A binder at this site must recognize a surface crowded with charged groups, many of them carboxylates, while making use of the histidine, phenylalanine and proline rings among them. Covering such groups strips them of water, a cost that hydrogen bonds and close packing have to repay. The surface, formed by helices and neighbouring strands, belongs to the NIF system FeS cluster assembly NifU C-terminal domain-containing protein of a Cryomorphaceae bacterium. All structures here are computed, so every effect on binding is a prediction and none is a measurement.

The target sequence is: MLVNSLHERIEKALDEVRPFLANDGGDVSFERIDGDTVEVKFHGSCVGCNVSDFTLKGGIETTVLKYAPEIKRVIAVKA

The starting antibody Fv is: VH: QVQLQQSGTELVMPGASVKMSCKASGYTSTGYYMHWVKQRPGQGLEWIGSIYTLTGKTSHNEKFKGKATLTVDESSSTAYMQLSSLTSEDSAVYFCSRSYSRRSGFPYWGQGTSVTVSS VL: DIVLTQSPAILSVSPGERVSFSCRASQNVGGYLHWYQQRTNESPRLIIKYGKNLESGIPSRFSGSGSGTDFTLSINSVESEDIADYYCQQTWSDPLTFGGGTKLELK

Folding the sequences together gives this model.
Amino acid sequence: MLVNSLHERIEKALDEVRPFLANDGGDVSFERIDGDTVEVKFHGSCVGCNVSDFTLKGGIETTVLKYAPEIKRVIAVKA
Amino acid sequence: QVQLQQSGTELVMPGASVKMSCKASGYTSTGYYMHWVKQRPGQGLEWIGSIYTLTGKTSHNEKFKGKATLTVDESSSTAYMQLSSLTSEDSAVYFCSRSYSRRSGFPYWGQGTSVTVSS
Amino acid sequence: DIVLTQSPAILSVSPGERVSFSCRASQNVGGYLHWYQQRTNESPRLIIKYGKNLESGIPSRFSGSGSGTDFTLSINSVESEDIADYYCQQTWSDPLTFGGGTKLELK
Repeated sequence: MLVNSLHERIEKALDEVRPFLANDGGDVSFERIDGDTVEVKFHGSCVGCNVSDFTLKGGIETTVLKYAPEIKRVIAVKA
Repeated sequence: QVQLQQSGTELVMPGASVKMSCKASGYTSTGYYMHWVKQRPGQGLEWIGSIYTLTGKTSHNEKFKGKATLTVDESSSTAYMQLSSLTSEDSAVYFCSRSYSRRSGFPYWGQGTSVTVSS
Repeated sequence: DIVLTQSPAILSVSPGERVSFSCRASQNVGGYLHWYQQRTNESPRLIIKYGKNLESGIPSRFSGSGSGTDFTLSINSVESEDIADYYCQQTWSDPLTFGGGTKLELK
């Protein structure tokens, strides 16, 4: 039950950033929760890859922590 | 490339149940949404529900709650939809579709499963 | 439920003409509106996501605009392969809903 609620809050956070990623031809998927860390995967163009660390720390992680304060960090799983 | 292969045409009697499948291949993420969409002959598209493959959590159009049951088998990468208590109104083509998000639109579609409920 | 009203029901055009499809939502859906093409006996195909973002592999003659409640899909020079039904879809809130469709046909 709590895991589903946490996943839903993470999903809401990712959905807030998806239109921004789509403008650059990118997308993001939820992969797993490992303790207090969320793993995501970026999809799409190489431009998304070059922006991914800045977008991850300045946008995605901040948004995830807003909706899910029990999460301490968000990391990207490389393709 | 993501591919979705749906099970074949079903001809069924009223009151029966049918279970159709949607096998996914060519994807690299551990979880995704599988959506199910109904299209009656000559008519538009109607969302039935969605299931998240990692958790099995579903959301349904209230119209189909009790009619459609969504499940997944992670080991075979296959999603299932069972329709119960079939009537002629259930005669349609049923599509599966895959996305990373429920909000991003539906970029990958199966070929459809045709269900005909005879009298 | 959010109702999406597509107009007109049928668009009849000659090749090379510009055509526009209308989708009106019964309440604000922000930018969570997407467009699909469905040719006869085929599955739907996503062409525009988030109102304006062209999906990969879709010809640049397709474009989308609008936000909130009023959205437009345009084809700037219709080709015979564009003959299909076109649907809008909102993903703002459950239940996810589609518009009734607009049929594009040649004169």

Numbering runs sequentially along each chain. Binder residues carry the label VH or VL, and unlabelled residues belong to the target. At the start, VH Thr28 and VH Thr30 hydrogen-bond to Lys41 and Glu31 respectively, VH Tyr52 rests on His7, and VH Lys57 forms a salt bridge with Glu8. CDR-H3 reaches Asp15, Arg18, Ser29 and His43, while VL covers the region around Pro19 and Ala22. Each trial edits the working design, the best so far, and is judged against it.

With VH Ser29Gly, VH Tyr33Val and VH Leu54Met, the modelled complex seems more loosely bound. The original residues, in CDR-H1 and CDR-H2, only graze the target, yet the variant has no reliable pose. Altered loop shape is a possible cause, but the contacts do not explain the loss. The starting sequence remains the working design.

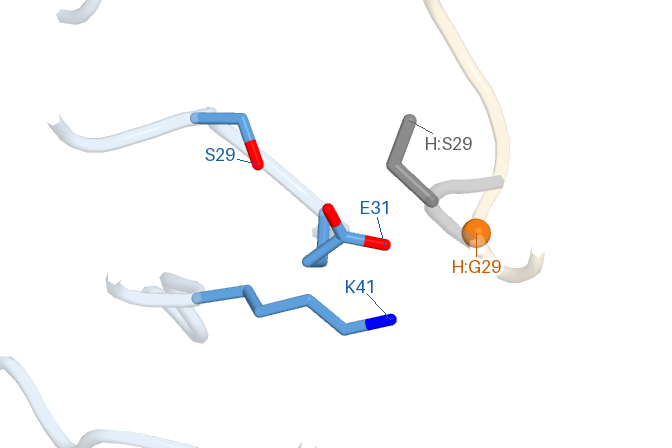
VH Ser29Gly is shown near target Ser29, Glu31 and Lys41, with the old side chain gray, the new one orange and target residues blue. These views use one predicted model apiece and draw its polar contacts as dashes; the description keeps to bonds found in a majority of the models.

The variant carrying VH Tyr52Lys and VH Tyr100Ile is predicted to bind less strongly than the working design. It gives up a CDR-H2 ring against His7 and a CDR-H3 ring against target Ser29 and His43, and cannot be placed with confidence. Either edit could be responsible, and neither is kept.

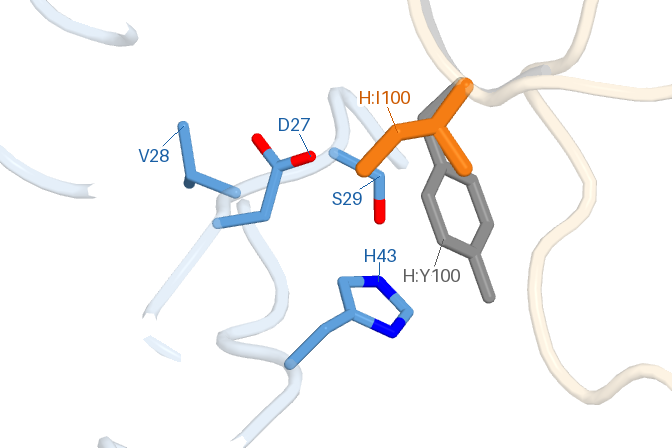
VH Tyr100Ile is shown with target Asp27, Val28, Ser29 and His43.

For VH Leu54Tyr, the computed outcome is flat for binding. Where leucine only brushes Phe30 and Glu31, the larger tyrosine packs against His7 and Phe30, and VH Thr30 settles onto Glu31. The added contact brings no evident net benefit, so the working design stands.

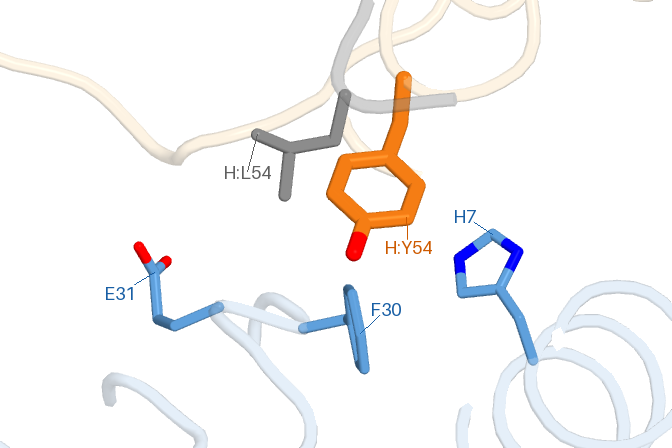
VH Leu54Tyr is shown with target His7, Phe30 and Glu31.

The sequence containing VH Gly31Ser, VH Leu54Tyr and VH Lys57Tyr is predicted to bind more tightly, and becomes the working design. VH Tyr57 replaces the salt bridge to Glu8 with a hydrogen bond and lies along Asn4, His7 and Glu8. VH Tyr54 packs against Phe30 and Arg32 and bonds to the Ile33 backbone, while VH Ser31 just reaches Glu31.

The pose shifts, bringing hydrogen bonds from VH Tyr33 to His7 and from VH Tyr52 to the backbone of Phe30 and Glu31. The backbone bonds made by VH Thr28 and VH Thr30 are lost, and VH Tyr100 leaves target Ser29. A ring spread along a helix may be worth more than an exposed ion pair, but the gain belongs to the combination, since VH Leu54Tyr alone is neutral.

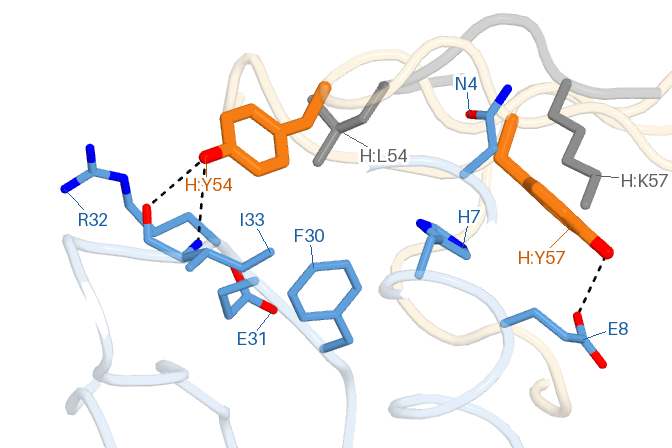
VH Lys57Tyr and VH Leu54Tyr are shown with target Asn4, His7, Glu8, Phe30, Arg32 and Ile33.

The next edit is VL Tyr50Asn, and predicted binding holds. In the current pose this CDR-L2 tyrosine lies against Gly25 and Asp27 and hydrogen-bonds to the latter, whereas asparagine makes no lasting contact. The ring's interactions therefore appear dispensable. The edit is not carried forward.

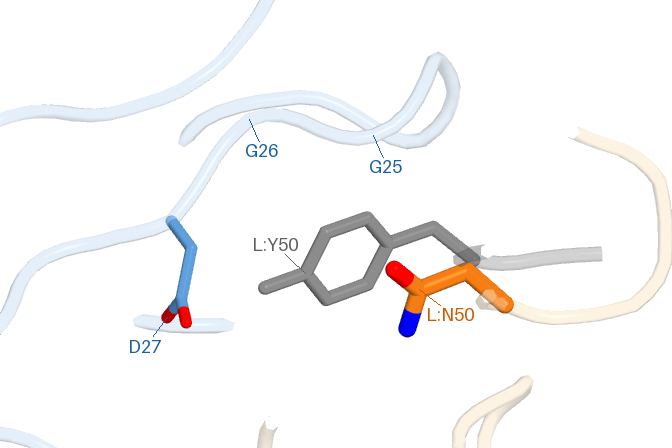
VL Tyr50Asn is shown with target Gly25, Gly26 and Asp27.

With VH Tyr54Ile and VH Arg102Thr, the modelled complex seems far more loosely bound. Isoleucine cannot reproduce the tyrosine's hydrogen bond to Ile33 or its flat face against Phe30 and Arg32. In CDR-H3, threonine lacks the charge and reach with which arginine pairs with Glu8 and lies against Glu11. No dependable pose emerges, and the damage cannot be apportioned. Both edits are dropped.

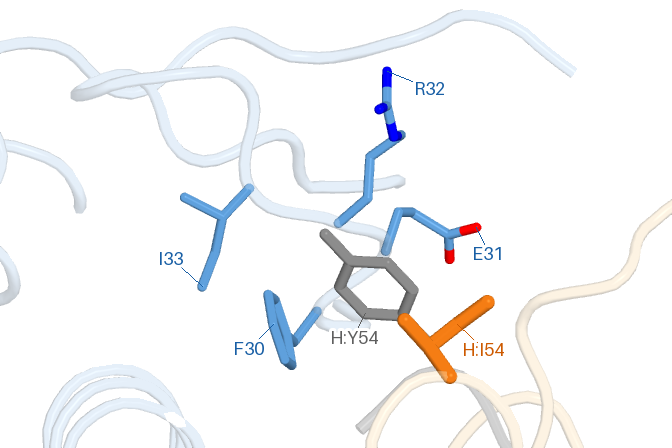
VH Tyr54Ile, with the variant laid onto the earlier pose, is shown beside target Phe30, Glu31, Arg32 and Ile33.

The VH Tyr52Arg variant is predicted to bind far less strongly and is set aside. Arginine still meets Phe30 and gains a salt bridge to Glu11, but loses the tyrosine's packing on His7 and its backbone hydrogen bonds. Nearby, VH Tyr33 loses its bond to His7, VH Tyr54 its bond to Ile33, and VH Thr55 its contact with Val3. The ring probably organizes its neighbours in a way that a flexible, charged chain cannot.

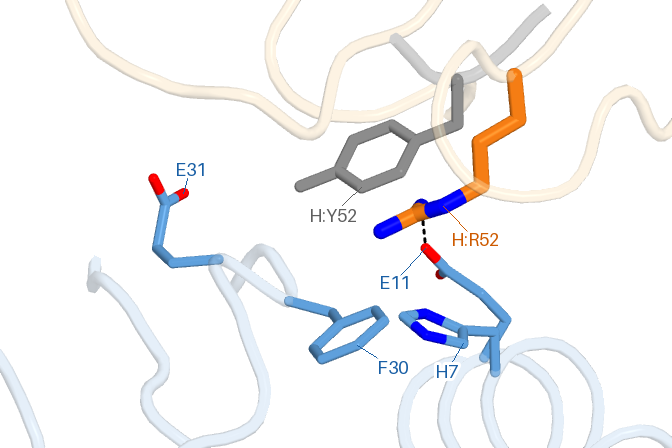
VH Tyr52Arg is shown with target His7, Glu11, Phe30 and Glu31.

For VH Tyr33Leu, the computed outcome is negative for binding. The tyrosine hydrogen-bonds to His7 and Glu11, while the shorter, nonpolar leucine finds no stable partner. The pose moves, so that CDR-H1 bonds to Lys41 and Glu31 as VH Tyr52 loses its hold on Phe30 and Glu31. VH Tyr33 seems to help seat the binder, and it stays.

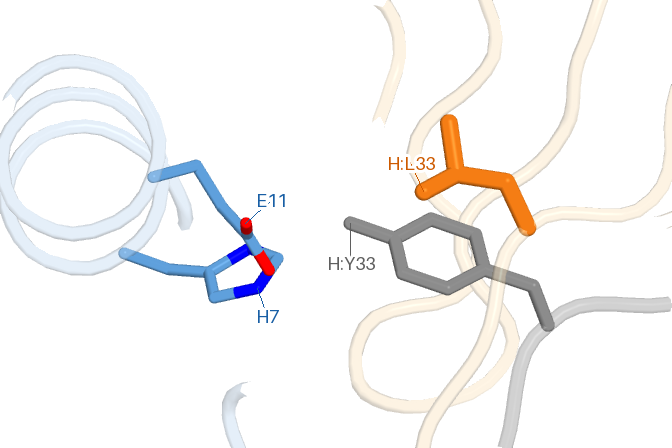
VH Tyr33Leu is shown with target His7 and Glu11.

The sequence containing VL Tyr32Trp is predicted to bind more loosely and is not kept. This CDR-L1 tyrosine packs against Arg18 and Ala22 and bonds to the Arg18 backbone, whereas tryptophan sits on Asp15 and Pro19. The shifted pose gains some contacts but breaks the hydrogen bonds from VH Ser101 to Asp27 and from VH Tyr52 to Glu31. The bulkier indole may fit only by displacing the rest of the interface.

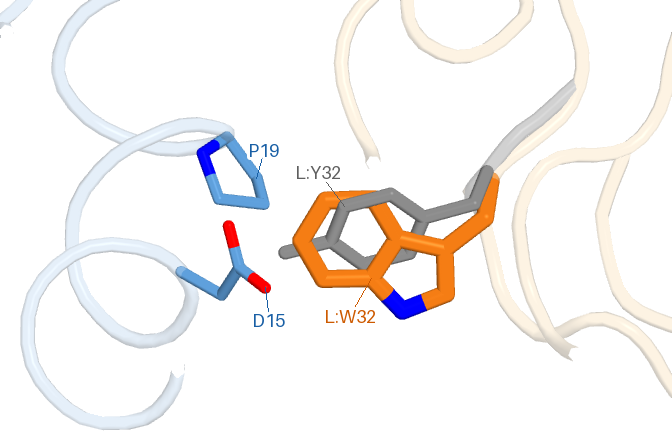
VL Tyr32Trp, with the old binder laid onto the new pose, is shown beside target Asp15 and Pro19.

When VH Tyr52Phe, VH Thr55Asn and VH Tyr57Leu are made together, predicted binding worsens. VH Phe52 retains the packing on His7 and Phe30, without the backbone bonds. VH Asn55 scarcely meets His7, where threonine bonds to it and also reaches Val3, and VH Leu57 reduces a broad helix contact to a glancing one with Glu8. VH Tyr33 also loses its bond to His7. A weaker grip on this helix is a plausible cause, and the set is discarded.

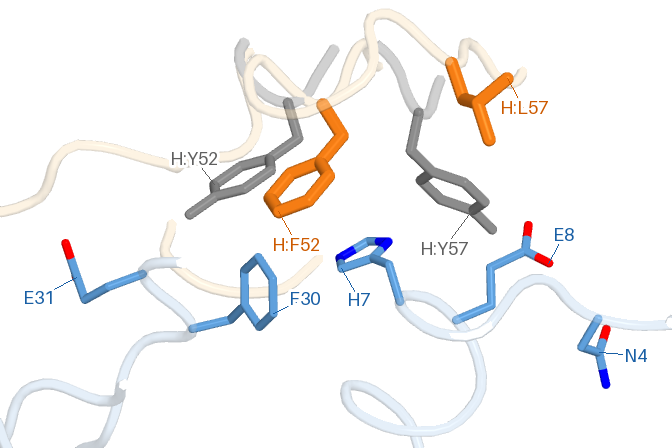
VH Tyr52Phe and VH Tyr57Leu are shown with target Asn4, His7, Glu8, Phe30 and Glu31.

With VH Tyr52Glu and VL Tyr50Leu, the modelled complex seems far more loosely bound. The rings facing His7 and Phe30 on one side and Gly25 and Asp27 on the other are gone, and the pose is uncertain. Since VL position 50 tolerates asparagine, suspicion falls on the glutamate, which brings negative charge toward an acidic surface. Neither edit is retained.

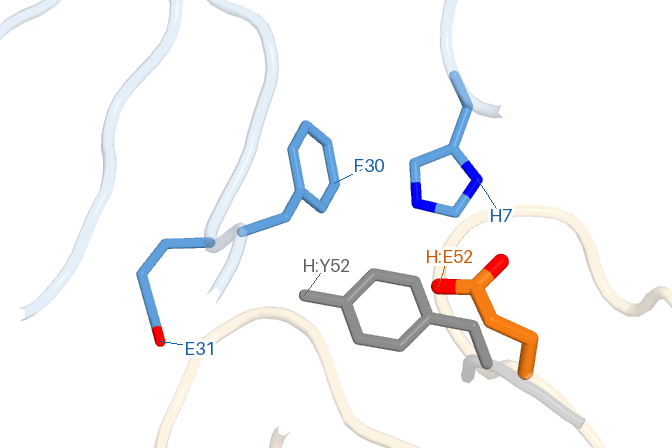
VH Tyr52Glu is shown with target His7, Phe30 and Glu31.

The variant with VH Tyr52Phe alone is predicted to bind more strongly, and becomes the working design. Removing the hydroxyl sacrifices the bonds to the Phe30 and Glu31 backbone, but the ring stays against His7 and Phe30, and VH Ser31 now packs against Glu31. Perhaps those bonds do not repay the cost of desolvating the hydroxyl. The result also suggests that the earlier triple edit suffers from its changes at VH positions 55 or 57.

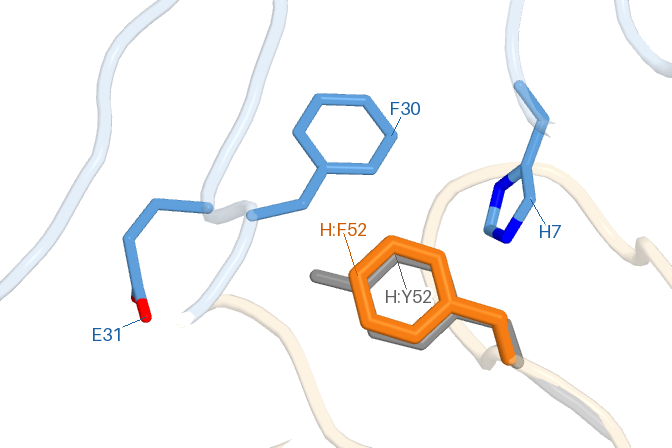
VH Tyr52Phe is shown with target His7, Phe30 and Glu31.

For VH Ser31Tyr, VH Tyr33Gln and VH Phe52Met, the computed outcome is strongly negative for binding. The edits enlarge a small residue beside Glu31, replace the hydrogen-bonding partner of His7 and Glu11, and exchange the ring on His7 and Phe30 for a flexible chain. Without a trustworthy pose, crowding and lost packing remain conjectures. The working design is unchanged.

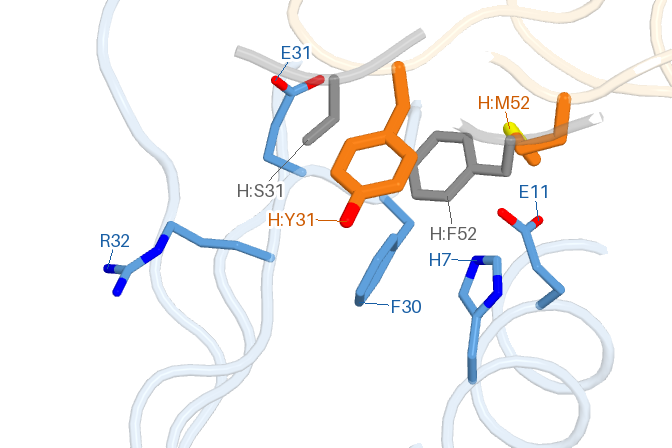
VH Ser31Tyr and VH Phe52Met are shown with target His7, Glu11, Phe30, Glu31 and Arg32.

The sequence containing VH Tyr100Ile is predicted to bind about as tightly as before. Isoleucine lies against His43 as tyrosine does, and VH Arg102 gains a salt bridge to Asp15. This contact with His43 apparently needs no aromatic ring, but the edit offers no advantage and is not adopted.

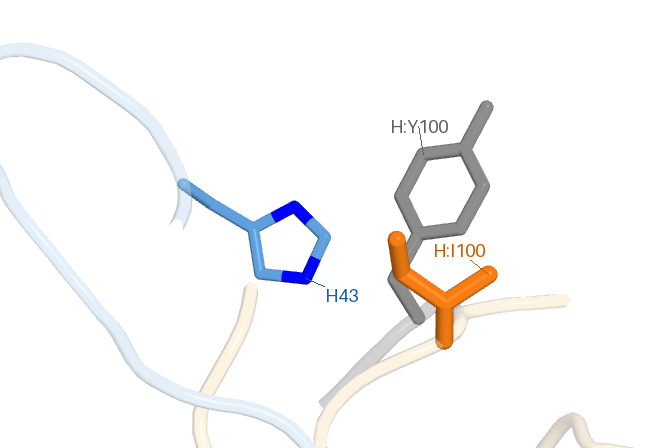
VH Tyr100Ile is shown with target His43.

On making VL Asn53Val, expected binding holds. Both the polar amide and the nonpolar branch only skim Gly25, so this CDR-L2 position probably lies too near the rim for the difference to matter. Asparagine stays.

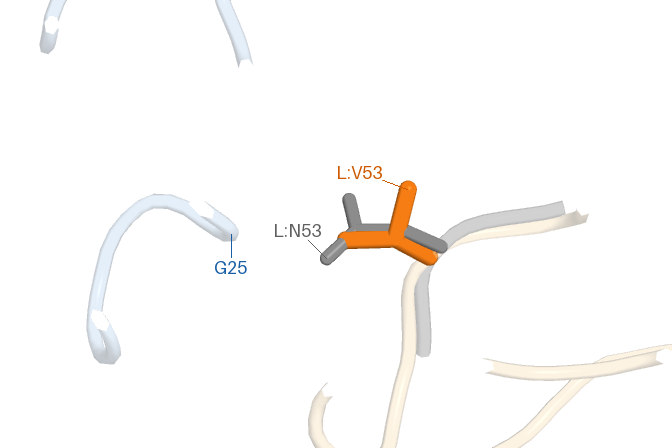
VL Asn53Val is shown with target Gly25.

With VH Phe52Val, VH Tyr54Leu and VH Gly56Tyr, the modelled complex seems far more loosely bound. Smaller aliphatic groups replace the rings covering His7, Phe30 and Arg32, and the hydroxyl that bonds to Ile33 disappears. A bulky residue also replaces the glycine near Asn4, possibly straining CDR-H2. No convincing placement is found, the causes cannot be separated, and the edits are abandoned.

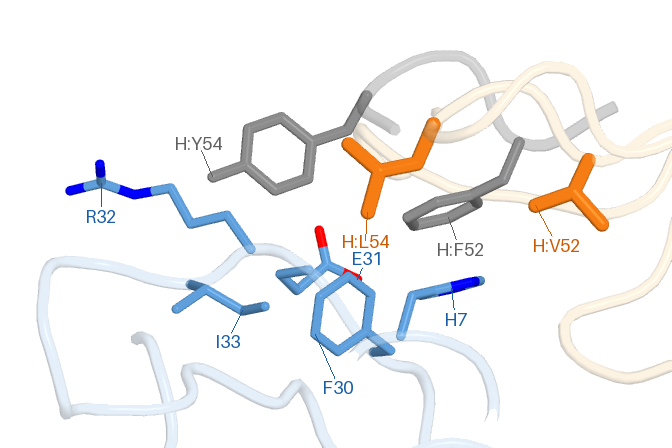
VH Tyr54Leu and VH Phe52Val are shown with target His7, Phe30, Glu31, Arg32 and Ile33.

The variant carrying VH Tyr100Lys and VL Tyr50Ile is predicted to bind more strongly, and becomes the working design. Lysine preserves the packing against His43, while isoleucine trades the tyrosine's contacts at Gly25 and Asp27 for a nonpolar one with Ala22. Extra positive charge may suit the acidic surface, although the lysine shows no salt bridge. Neither edit is tested alone, so the credit goes to the pair.

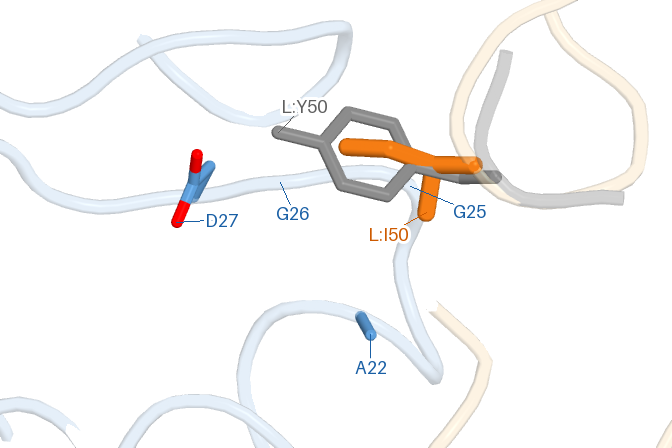
VL Tyr50Ile is shown with target Ala22, Gly25, Gly26 and Asp27.

For VH Arg103Lys, VL Ile50Phe and VL Asn53Val, the computed outcome is negative for binding. In CDR-H3, lysine still lies against Arg18 and avoids arginine's close approach of like charges, but loses the salt bridge to Asp15. VH Ser101 also loses its bonds to Arg18 and the Val28 backbone. VL Phe50 meets Gly25 and Asp27 instead of Ala22, and VL Val53 remains marginal. Disruption of the polar network is a reasonable explanation, though no edit is isolated, and none is kept.

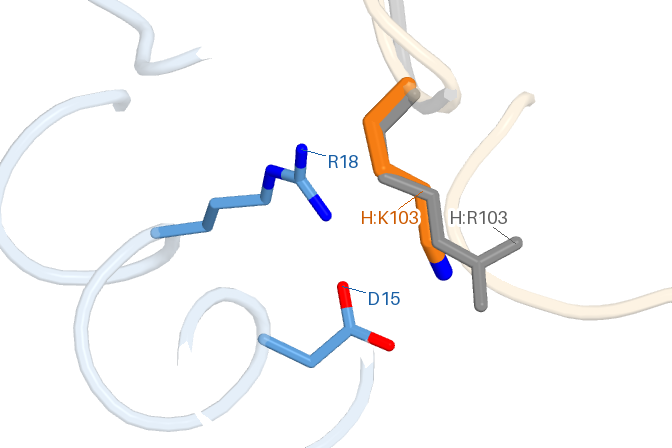
VH Arg103Lys is shown with target Asp15 and Arg18.

The best design overall thus carries VH Gly31Ser, VH Tyr52Phe, VH Leu54Tyr, VH Lys57Tyr, VH Tyr100Lys and VL Tyr50Ile. It is predicted to bind far better than the start, with moderate confidence in the modelled interface.

Its sequence is: VH: QVQLQQSGTELVMPGASVKMSCKASGYTSTSYYMHWVKQRPGQGLEWIGSIFTYTGYTSHNEKFKGKATLTVDESSSTAYMQLSSLTSEDSAVYFCSRSKSRRSGFPYWGQGTSVTVSS VL: DIVLTQSPAILSVSPGERVSFSCRASQNVGGYLHWYQQRTNESPRLIIKIGKNLESGIPSRFSGSGSGTDFTLSINSVESEDIADYYCQQTWSDPLTFGGGTKLELK

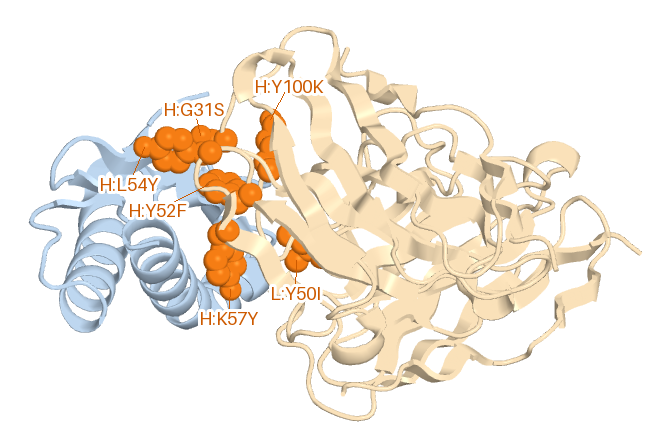
The whole final complex is shown with the target pale blue, the binder pale orange and the side chains that differ from the start as orange spheres.

The predictions favor an aromatic cluster over His7 and Phe30. They prefer phenylalanine to tyrosine at VH position 52, surrounded by tyrosines: VH Tyr33 bonding to His7 and Glu11, VH Tyr54 covering Phe30 and Arg32 and reaching the Ile33 backbone, and VH Tyr57 lying along the helix. Small hydroxyl-bearing residues, VH Ser31 and VH Thr55, complete this patch. Single edits support the preferences at VH positions 33 and 52, while the others rest on combinations.

Around Asp15, Arg18 and Asp27, the favored design offers polar partners in VH Ser101, VH Arg103 and VL Tyr32, with VH Arg102 against Glu11 and VL Trp92 against Pro19. VH position 100 and VL positions 50 and 53 are more permissive, with VH Lys100 and VL Ile50 the best pairing tried. The predictions argue against charge at VH position 52, against replacing the cluster's rings with aliphatic chains, and against tryptophan at VL position 32. On this charged surface, an added salt bridge or hydrogen bond is not expected to make up for disturbing the aromatic packing.